# Design review: an antibody Fv against a zinc-ribbon protein

The target was a zinc-ribbon domain-containing protein from Bacillales.

Target sequence: MPNNKYETDDLGRLKQCAYCQEPNALEDDHEARHCIYCGYSLVNHCTNTNFCGKTVPPNAAYCPYCGTETHFLLSKLVEPKRKKNYIDEIPF

Starting Fv, numbered sequentially along each chain: VH: QVQLQQSGAELMKPGASVKISCKATGYTITENLMAWVKQRPGHGLEWIGEILPRNGFKNYNEKFKGKATFTADTSSNTAYMQLSSLTSEDSAVYYCARLKGPDRYLDYWGQGTTLTVSS VL: DIQMTQTTSSLSASLGDRVTISCRASQDVSNYVNWYQQKPDGTVKLLIYYTSRLQSGVPSRFSGSGSGTDYSLTISNLEQEDIATYFCQQYMGLLFTFGGGTKLEIK

Computed backbone of the complex, before any changes:
């Protein structure tokens, strides 16, 4: 069965913070983008903010639009896919 | 007015363990991460790690795994860091600090606890 | 790991001067940089978060700037109370790292 750690709501926000693991029930607040407990982002972005900066999937290591590293890759919350179970075993 | 009050200076022998406390007033420690920071003379600041007292989440700097252990007592609003198997390299000032988002900054710091490890 | 380097470890300036303290990251940190002041008695305060945002209660003579790998803290109209060591900190990665600090002295 696939790991659900990248499960998002209808607005593309992680249902569980990728860092502190706390669930974030933000159903009524459509503007929130950060974990209410630890402040870490619930949304992944392209880090090429001058020319791209688009929202990207939470499991993306590289931006599908410009190829630049994503925020979650630089924060070590994702890795480029190389091993079957590596994502399931991120130690946090 | 948020305040973090740390336990007092410690003089310890090599091989011992020490537990440093960090009592919060002005907020409830379950609301935020609590970070721990080491400062040795001439070495600047090193992040040891952090704890979220709400759920017991902990993240340690790899350099301090096995050295530092974080706990918290929510009923006394106090966070703790234990340092084990002390050596002279553990001699430093240790700070607790509240971590606040989204910009993950340390907005309130304890006064620091000086640890001296000597034979 | 992302390294933060403050190449100037000590800096002397006169009261009223404009002082700039530099910090360089080993890779692009996308403005995820905070600045702290440590007074000689060991007291630490947050000054600036997210490169340029001033923390509440911090005098407006403090400002921050930068992008990519290069960041700076500027103190305009230096005052006696600004004697301290200043640290940058990155939070792009999960492992926080601090610069080595810049000690500011009044000559």
């Amino acid at each position: 069965m696939p790991n659900n750690k990248y499960e998002t709501d209808d607005l593309g926000r992680l249902k569980q913070c990728a860092y502190c693991q706390e669930p974030n029930a933000l159903e009524d607040d459509h503007e929130a983008r950060h974990c209410i407990y630890c402040g870490y982002s619930l949304v992944n972005h392209c880090t090429n903010t001058n020319f791209c900066g688009k929202t990207v999937p939470p499991n993306a290591a590289y931006c599908p639009y410009c190829g630049t590293e994503t925020h979650f890759l630089l924060s070590k919350l994702v890795e480029p896919k190389r091993k079957k179970n590596y994502i399931d075993e991120i130690p946090f | 007015q948020v305040q973090l009050q740390q336990s007092g200076a410690e003089l310890m022998k090599p091989g011992a363990s020490v537990k440093i406390s960090c009592k919060a007033t002005g907020y409830t420690i379950t609301e935020n991460l609590m970070a721990w920071v080491k400062q040795r003379p001439g070495h600047g600041l090193e992040w040891i790690g952090e704890i979220l007292p709400r759920n017991g989440f902990k993240n340690y700097n790899e350099k301090f795994k096995g050295k530092a252990t974080f706990t918290a007592d929510t009923s006394s609003n106090t966070a703790y860091m234990q340092l084990s198997s002390l050596t002279s390299e553990d001699s430093a000032v240790y700070y607790c600090a509240r971590l606040k988002g989204p910009d993950r900054y340390l907005d309130y710091w304890g006064q620091g606890t000086t640890l001296t490890v000597s034979s | 790991d992302i390294q933060m380097t403050q190449t100037t470890s000590s800096l002397s300036a006169s009261l009223g001067d404009r002082v700039t303290i530099s910090c360089r990251a080993s890779q692009d940190v996308s403005n995820y940089v905070n600045w702290y002041q440590q007074k000689p008695d060991g007291t630490v305060k947050l000054l600036i978060y997210y490169t340029s945002r001033l923390q509440s209660g911090v005098p407006s003579r403090f400002s921050g700037s930068g992008s990519g790998t290069d960041y700076s803290l500027t103190i305009s109209n230096l005052e006696q109370e600004d004697i301290a060591t200043y640290f940058c900190q990155q939070y792009m990665g999960l492992l926080f790292t601090f610069g080595g600090g810049t000690k500011l002295e009044i000559k």

All structures and binding outcomes here were computed predictions, not assay results.

## Round 1

VH F57->M and G101->K were made together in the starting design, whose placement was too uncertain to assign contacts. The pair strengthened predicted binding and became the baseline. VH M57 lay against target Y19 and C20, while VH K101 hydrogen-bonded to the backbone of target I36 and touched C38 and G39. These contacts may have anchored the Fv, though neither mutation was tested alone here.

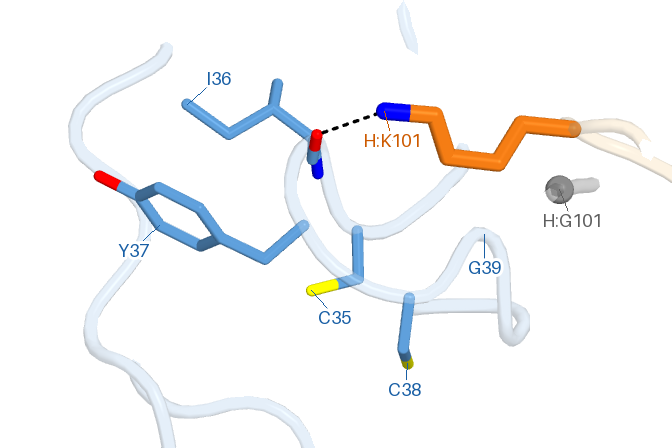
VH G101->K by target C35 through G39, with the old side chain gray, the new orange and the target blue. Each close-up shows one of several predicted models, with close polar atoms joined by dashes; the text goes by what most predictions agree on, which may be fewer bonds.

## Round 2

VL G93->V replaced a glycine that grazed target L74 and S75. The computed verdict was beneficial, and the variant became the baseline. The valine rested on target L74, probably giving this helical leucine a nonpolar partner that glycine could not supply.

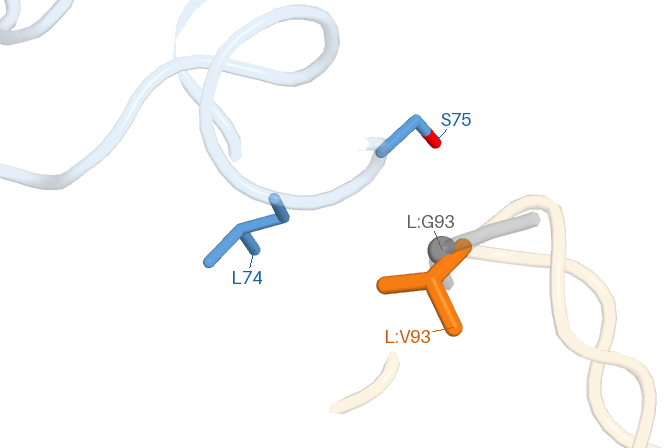
VL G93->V beside target L74 and S75.

## Round 3

VH R54->W, P102->E and R104->K were combined with VL Y32->R. VH R54 had formed a salt bridge with target E22 and leaned on Y37; the others had touched target H34, Y40 and H71, respectively. What the set did to predicted binding was weaken it sharply, so the baseline stayed. No reliable binding geometry remained. Losing the salt bridge was one plausible cause among several.

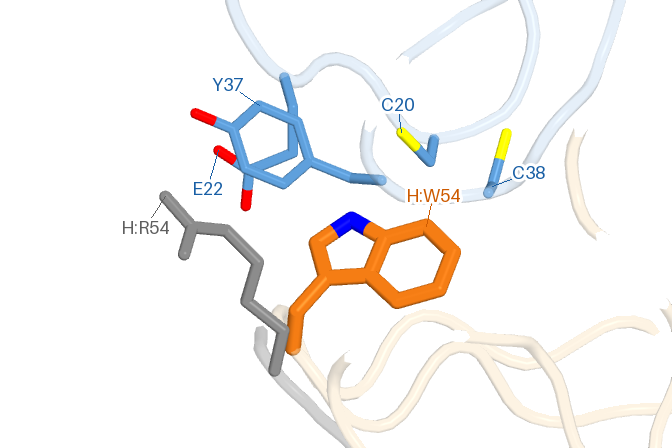
VH R54->W overlaid on the baseline pose, with target C20, E22, Y37 and C38.

## Round 4

VH N55->D and P102->G accompanied VL S30->G and Y32->K. VH N55 had hydrogen-bonded to target E22 and the C20 backbone, and VL S30 to the backbone of target T47. VH P102 and VL Y32 had contacted target H34 and H71. These mutations greatly weakened modelled binding and were dropped. The Fv could not be placed with confidence. Aspartate may have been repelled by target E22, but its effect was not isolated.

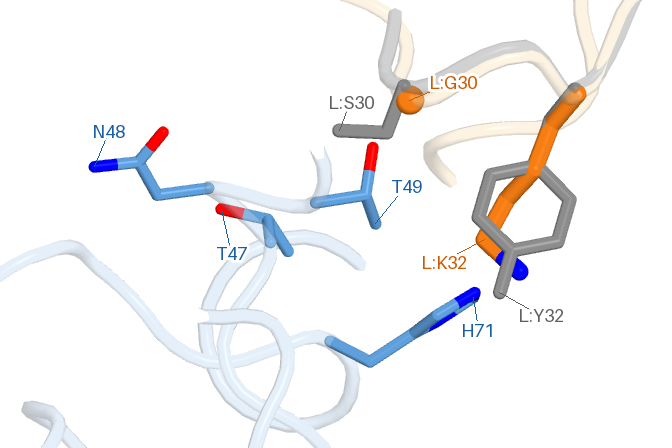
VL Y32->K and S30->G overlaid on the baseline pose, with target T47, N48, T49 and H71.

## Round 5

VH N32->D and P102->Y changed an asparagine that brushed target Y37 and a proline seated against target H34. The predicted verdict was strongly detrimental, and the baseline held. No dependable complex emerged. Added charge, tyrosine's bulk or the loss of proline's rigidity could each have contributed.

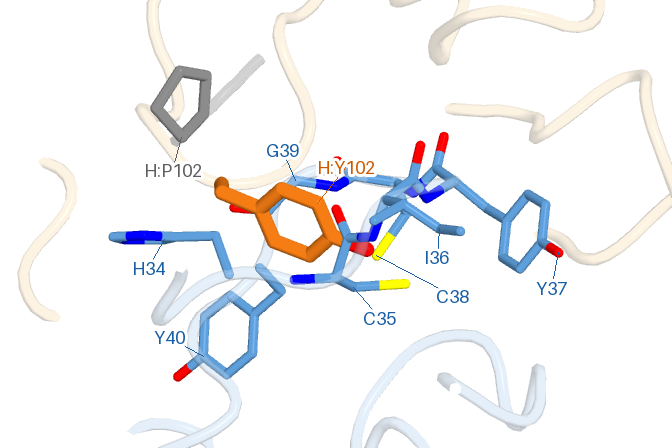
VH P102->Y overlaid on the baseline pose, with target H34 through Y40.

## Round 6

VH E50->V, N59->V and K101->I came with VL M92->N. VH E50 and N59 had hydrogen-bonded to target Y19, VH K101 to the target I36 backbone, and the VL M92 backbone to target H71. The effect on computed binding was a steep decline, and none was kept. The binding mode became uncertain, possibly because valine side chains could not hydrogen-bond to target Y19, though the other mutations confounded this reading.

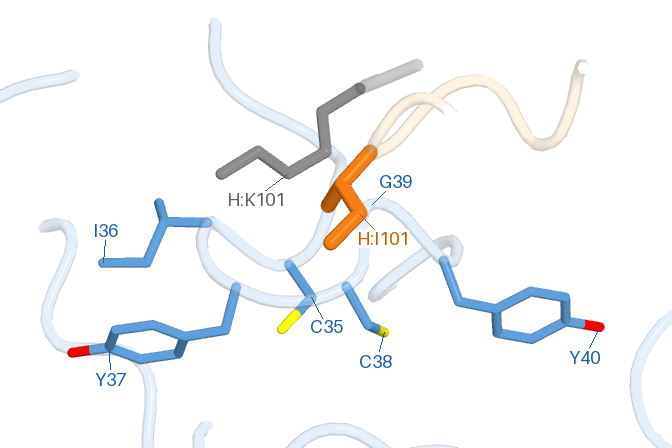
VH K101->I overlaid on the baseline pose, with target C35 through Y40.

## Round 7

VH M57->F restored the starting residue where methionine had contacted target Y19 and C20. The mutation left predicted binding about as it was, so the baseline retained methionine. Phenylalanine met the same partners, and VH L52 gained contact with target Y37. Either hydrophobic side chain apparently sufficed, suggesting that VH K101 had mattered more in round 1.

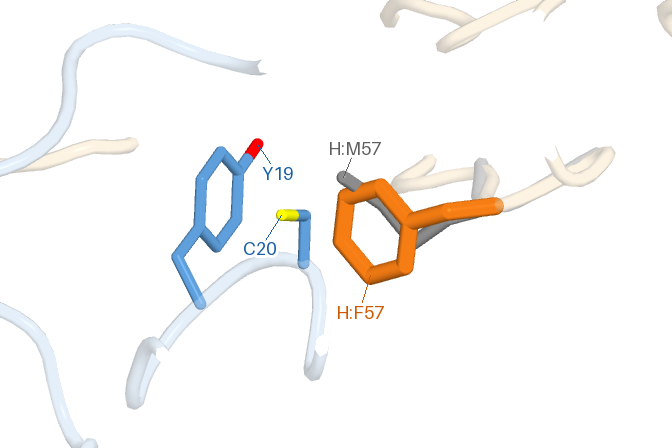
VH M57->F beside target Y19 and C20.

## Round 8

VH K101->R replaced the lysine that bonded to the target I36 backbone and lay along Y37, C38 and G39. The modelled verdict was heavily detrimental, and lysine stayed. The variant had no trustworthy pose. Since charge was conserved, arginine's broader guanidinium group may have fitted poorly against this target loop.

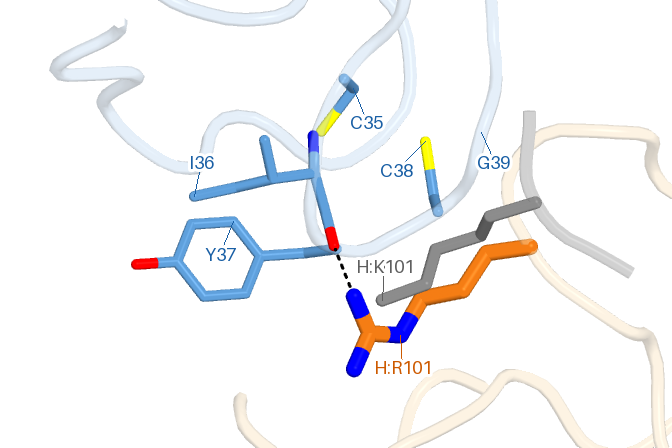
VH K101->R beside target C35 through G39.

## Round 9

VL M92->F altered a residue whose backbone hydrogen-bonded to target H71. What it did to predicted binding was strengthen it, giving a new baseline. In place of that bond, phenylalanine made packing contacts with target T47 and H71. Its flat, rigid ring probably covered this surface better than flexible methionine.

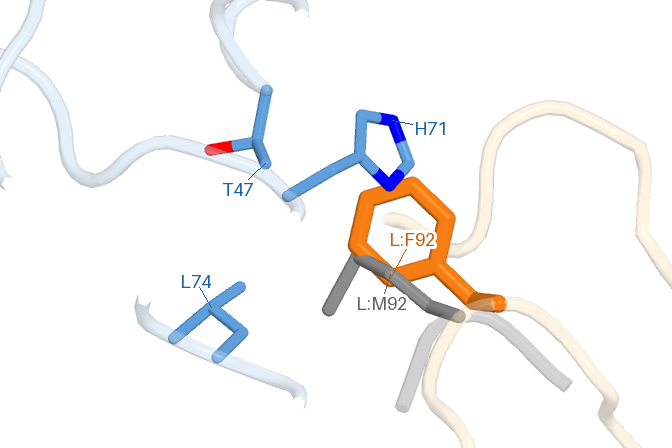
VL M92->F beside target T47, H71 and L74.

## Round 10

VL Y32->R replaced a tyrosine that by then only skimmed target H71. The mutation severely weakened predicted binding and was discarded. No convincing placement survived, which the faint original contact did not explain. The ring may have supported neighbouring binder loops, or charge may have been unwelcome here. This mutation alone might have accounted for round 3.

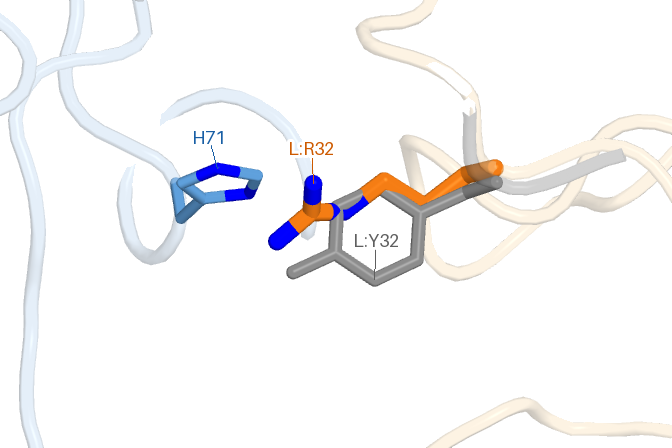
VL Y32->R overlaid on the baseline pose, with target H71.

## Round 11

VH E50->Y replaced a glutamate that touched and hydrogen-bonded to target Y19. The computed verdict was highly detrimental, leaving the baseline unchanged. New contacts could not be assigned reliably. The carboxylate probably accepted a bond from the target's tyrosine hydroxyl that neither a bulky ring nor round 6's valine could reproduce.

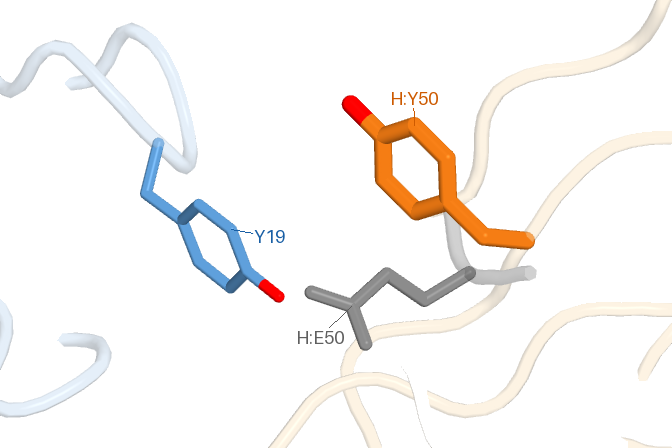
VH E50->Y beside target Y19.

## Round 12

VL L95->Q changed a leucine with no consistent target contact. Its effect was to strengthen modelled binding, and it entered the baseline. Glutamine lay against target S75 and hydrogen-bonded to its backbone. The amide likely helped by engaging a polar group to which leucine's side chain could not bond.

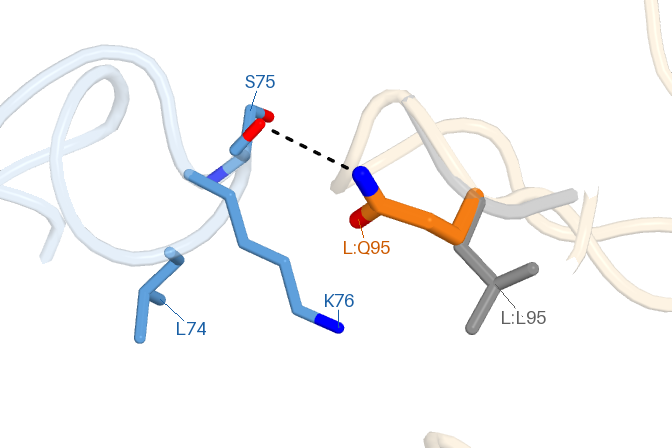
VL L95->Q beside target L74, S75 and K76.

## Round 13

VH N55->Y replaced the asparagine hydrogen-bonded to both target E22 and the C20 backbone. The mutation greatly weakened expected binding and was not retained. The Fv lacked a well-defined position. A compact hydrogen-bond donor seemed necessary: tyrosine was probably too large, while round 4's aspartate could not donate.

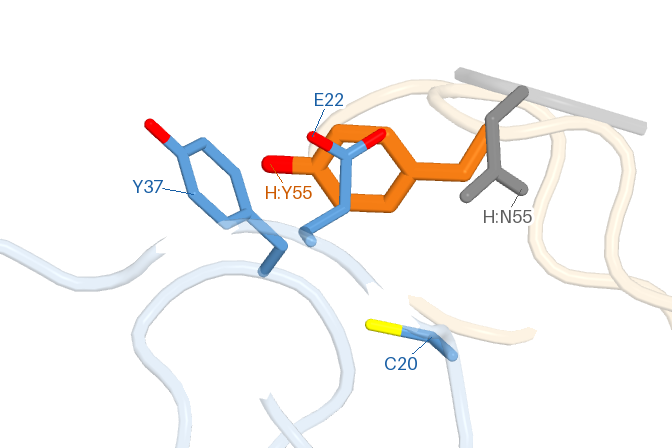
VH N55->Y overlaid on the baseline pose, with target C20, E22 and Y37.

## Round 14

VH M57->F and K101->G were combined with VL Y32->W and L94->I. VH M57 had touched target Y19 and C20, and VH K101 target I36 through G39. VL Y32 had grazed target H71, while VL L94 contacted target Y19, Y40, S75 and L77. The predicted verdict was beneficial, and all four entered the baseline.

VL W32 sat more fully against target H71. VH F57 and VL I94 kept their predecessors' contacts, including the latter's backbone hydrogen bond to target S75. VH G101 lost the bond to target I36 and only brushed C38 and G39. Elsewhere, VH R54 gained a hydrogen bond to target Y37, and the VH P102 backbone lost one to target H34. Tryptophan's larger ring may have helped, but no single mutation could be credited.

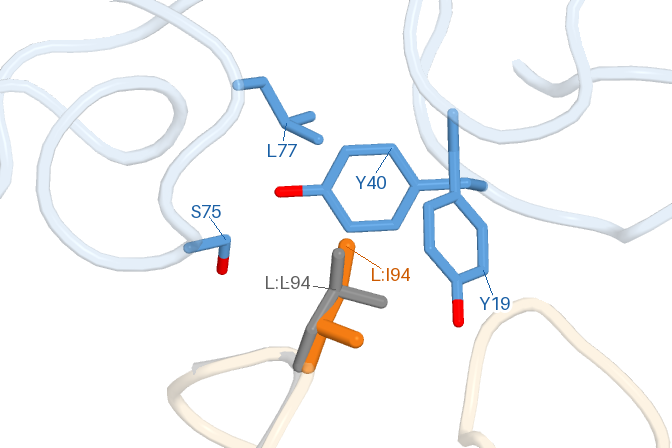
VL L94->I beside target Y19, Y40, S75 and L77.

## Round 15

VH E50->V, R54->M and N59->W were made with VL W32->D. VH E50 and N59 had hydrogen-bonded to target Y19, VH R54 had engaged target E22 and Y37, and VL W32 had covered target H71. What the set did to computed binding was weaken it drastically, and the baseline stood. No credible complex remained, plausibly because several polar anchors and an aromatic contact were removed at once.

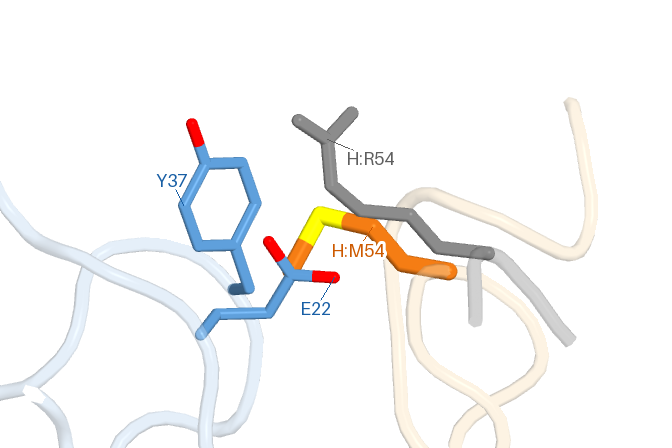
VH R54->M overlaid on the baseline pose, with target E22 and Y37.

## The final design and what the predictions favored

The round 14 design was best overall, with far better predicted binding than the start and a moderately confident interface. It carried VL Y32->W, M92->F, G93->V, L94->I and L95->Q, while VH had returned to its starting sequence.

Final Fv: VH: QVQLQQSGAELMKPGASVKISCKATGYTITENLMAWVKQRPGHGLEWIGEILPRNGFKNYNEKFKGKATFTADTSSNTAYMQLSSLTSEDSAVYYCARLKGPDRYLDYWGQGTTLTVSS VL: DIQMTQTTSSLSASLGDRVTISCRASQDVSNWVNWYQQKPDGTVKLLIYYTSRLQSGVPSRFSGSGSGTDYSLTISNLEQEDIATYFCQQYFVIQFTFGGGTKLEIK

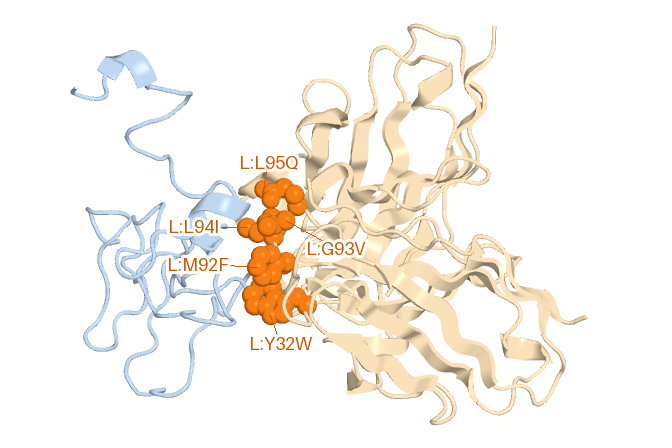
The final complex, with the target pale blue, the binder pale orange and side chains differing from the start as orange spheres.

In VH, the predictions favored a polar CDR-H2: E50 and N59 bonding to target Y19, N55 bridging target C20 and E22, and R54 pairing with target E22. Single mutations supported VH E50 and N55, whereas VH R54, N59 and P102 (against target H34) changed only in groups. VH 57 accepted methionine or phenylalanine, and VH 101 took lysine or, in the final background, glycine.

In VL, they favored aromatic rings at 32 and 92 against target H71, valine at 93 against target L74, and glutamine at 95 for the target S75 backbone. Leucine or isoleucine at VL 94 suited the patch formed by target Y19, Y40 and L77.

The clearest things to avoid, by these predictions, were tyrosine at VH 50 or 55, arginine at VH 101, and arginine, or probably any charged residue, at VL 32.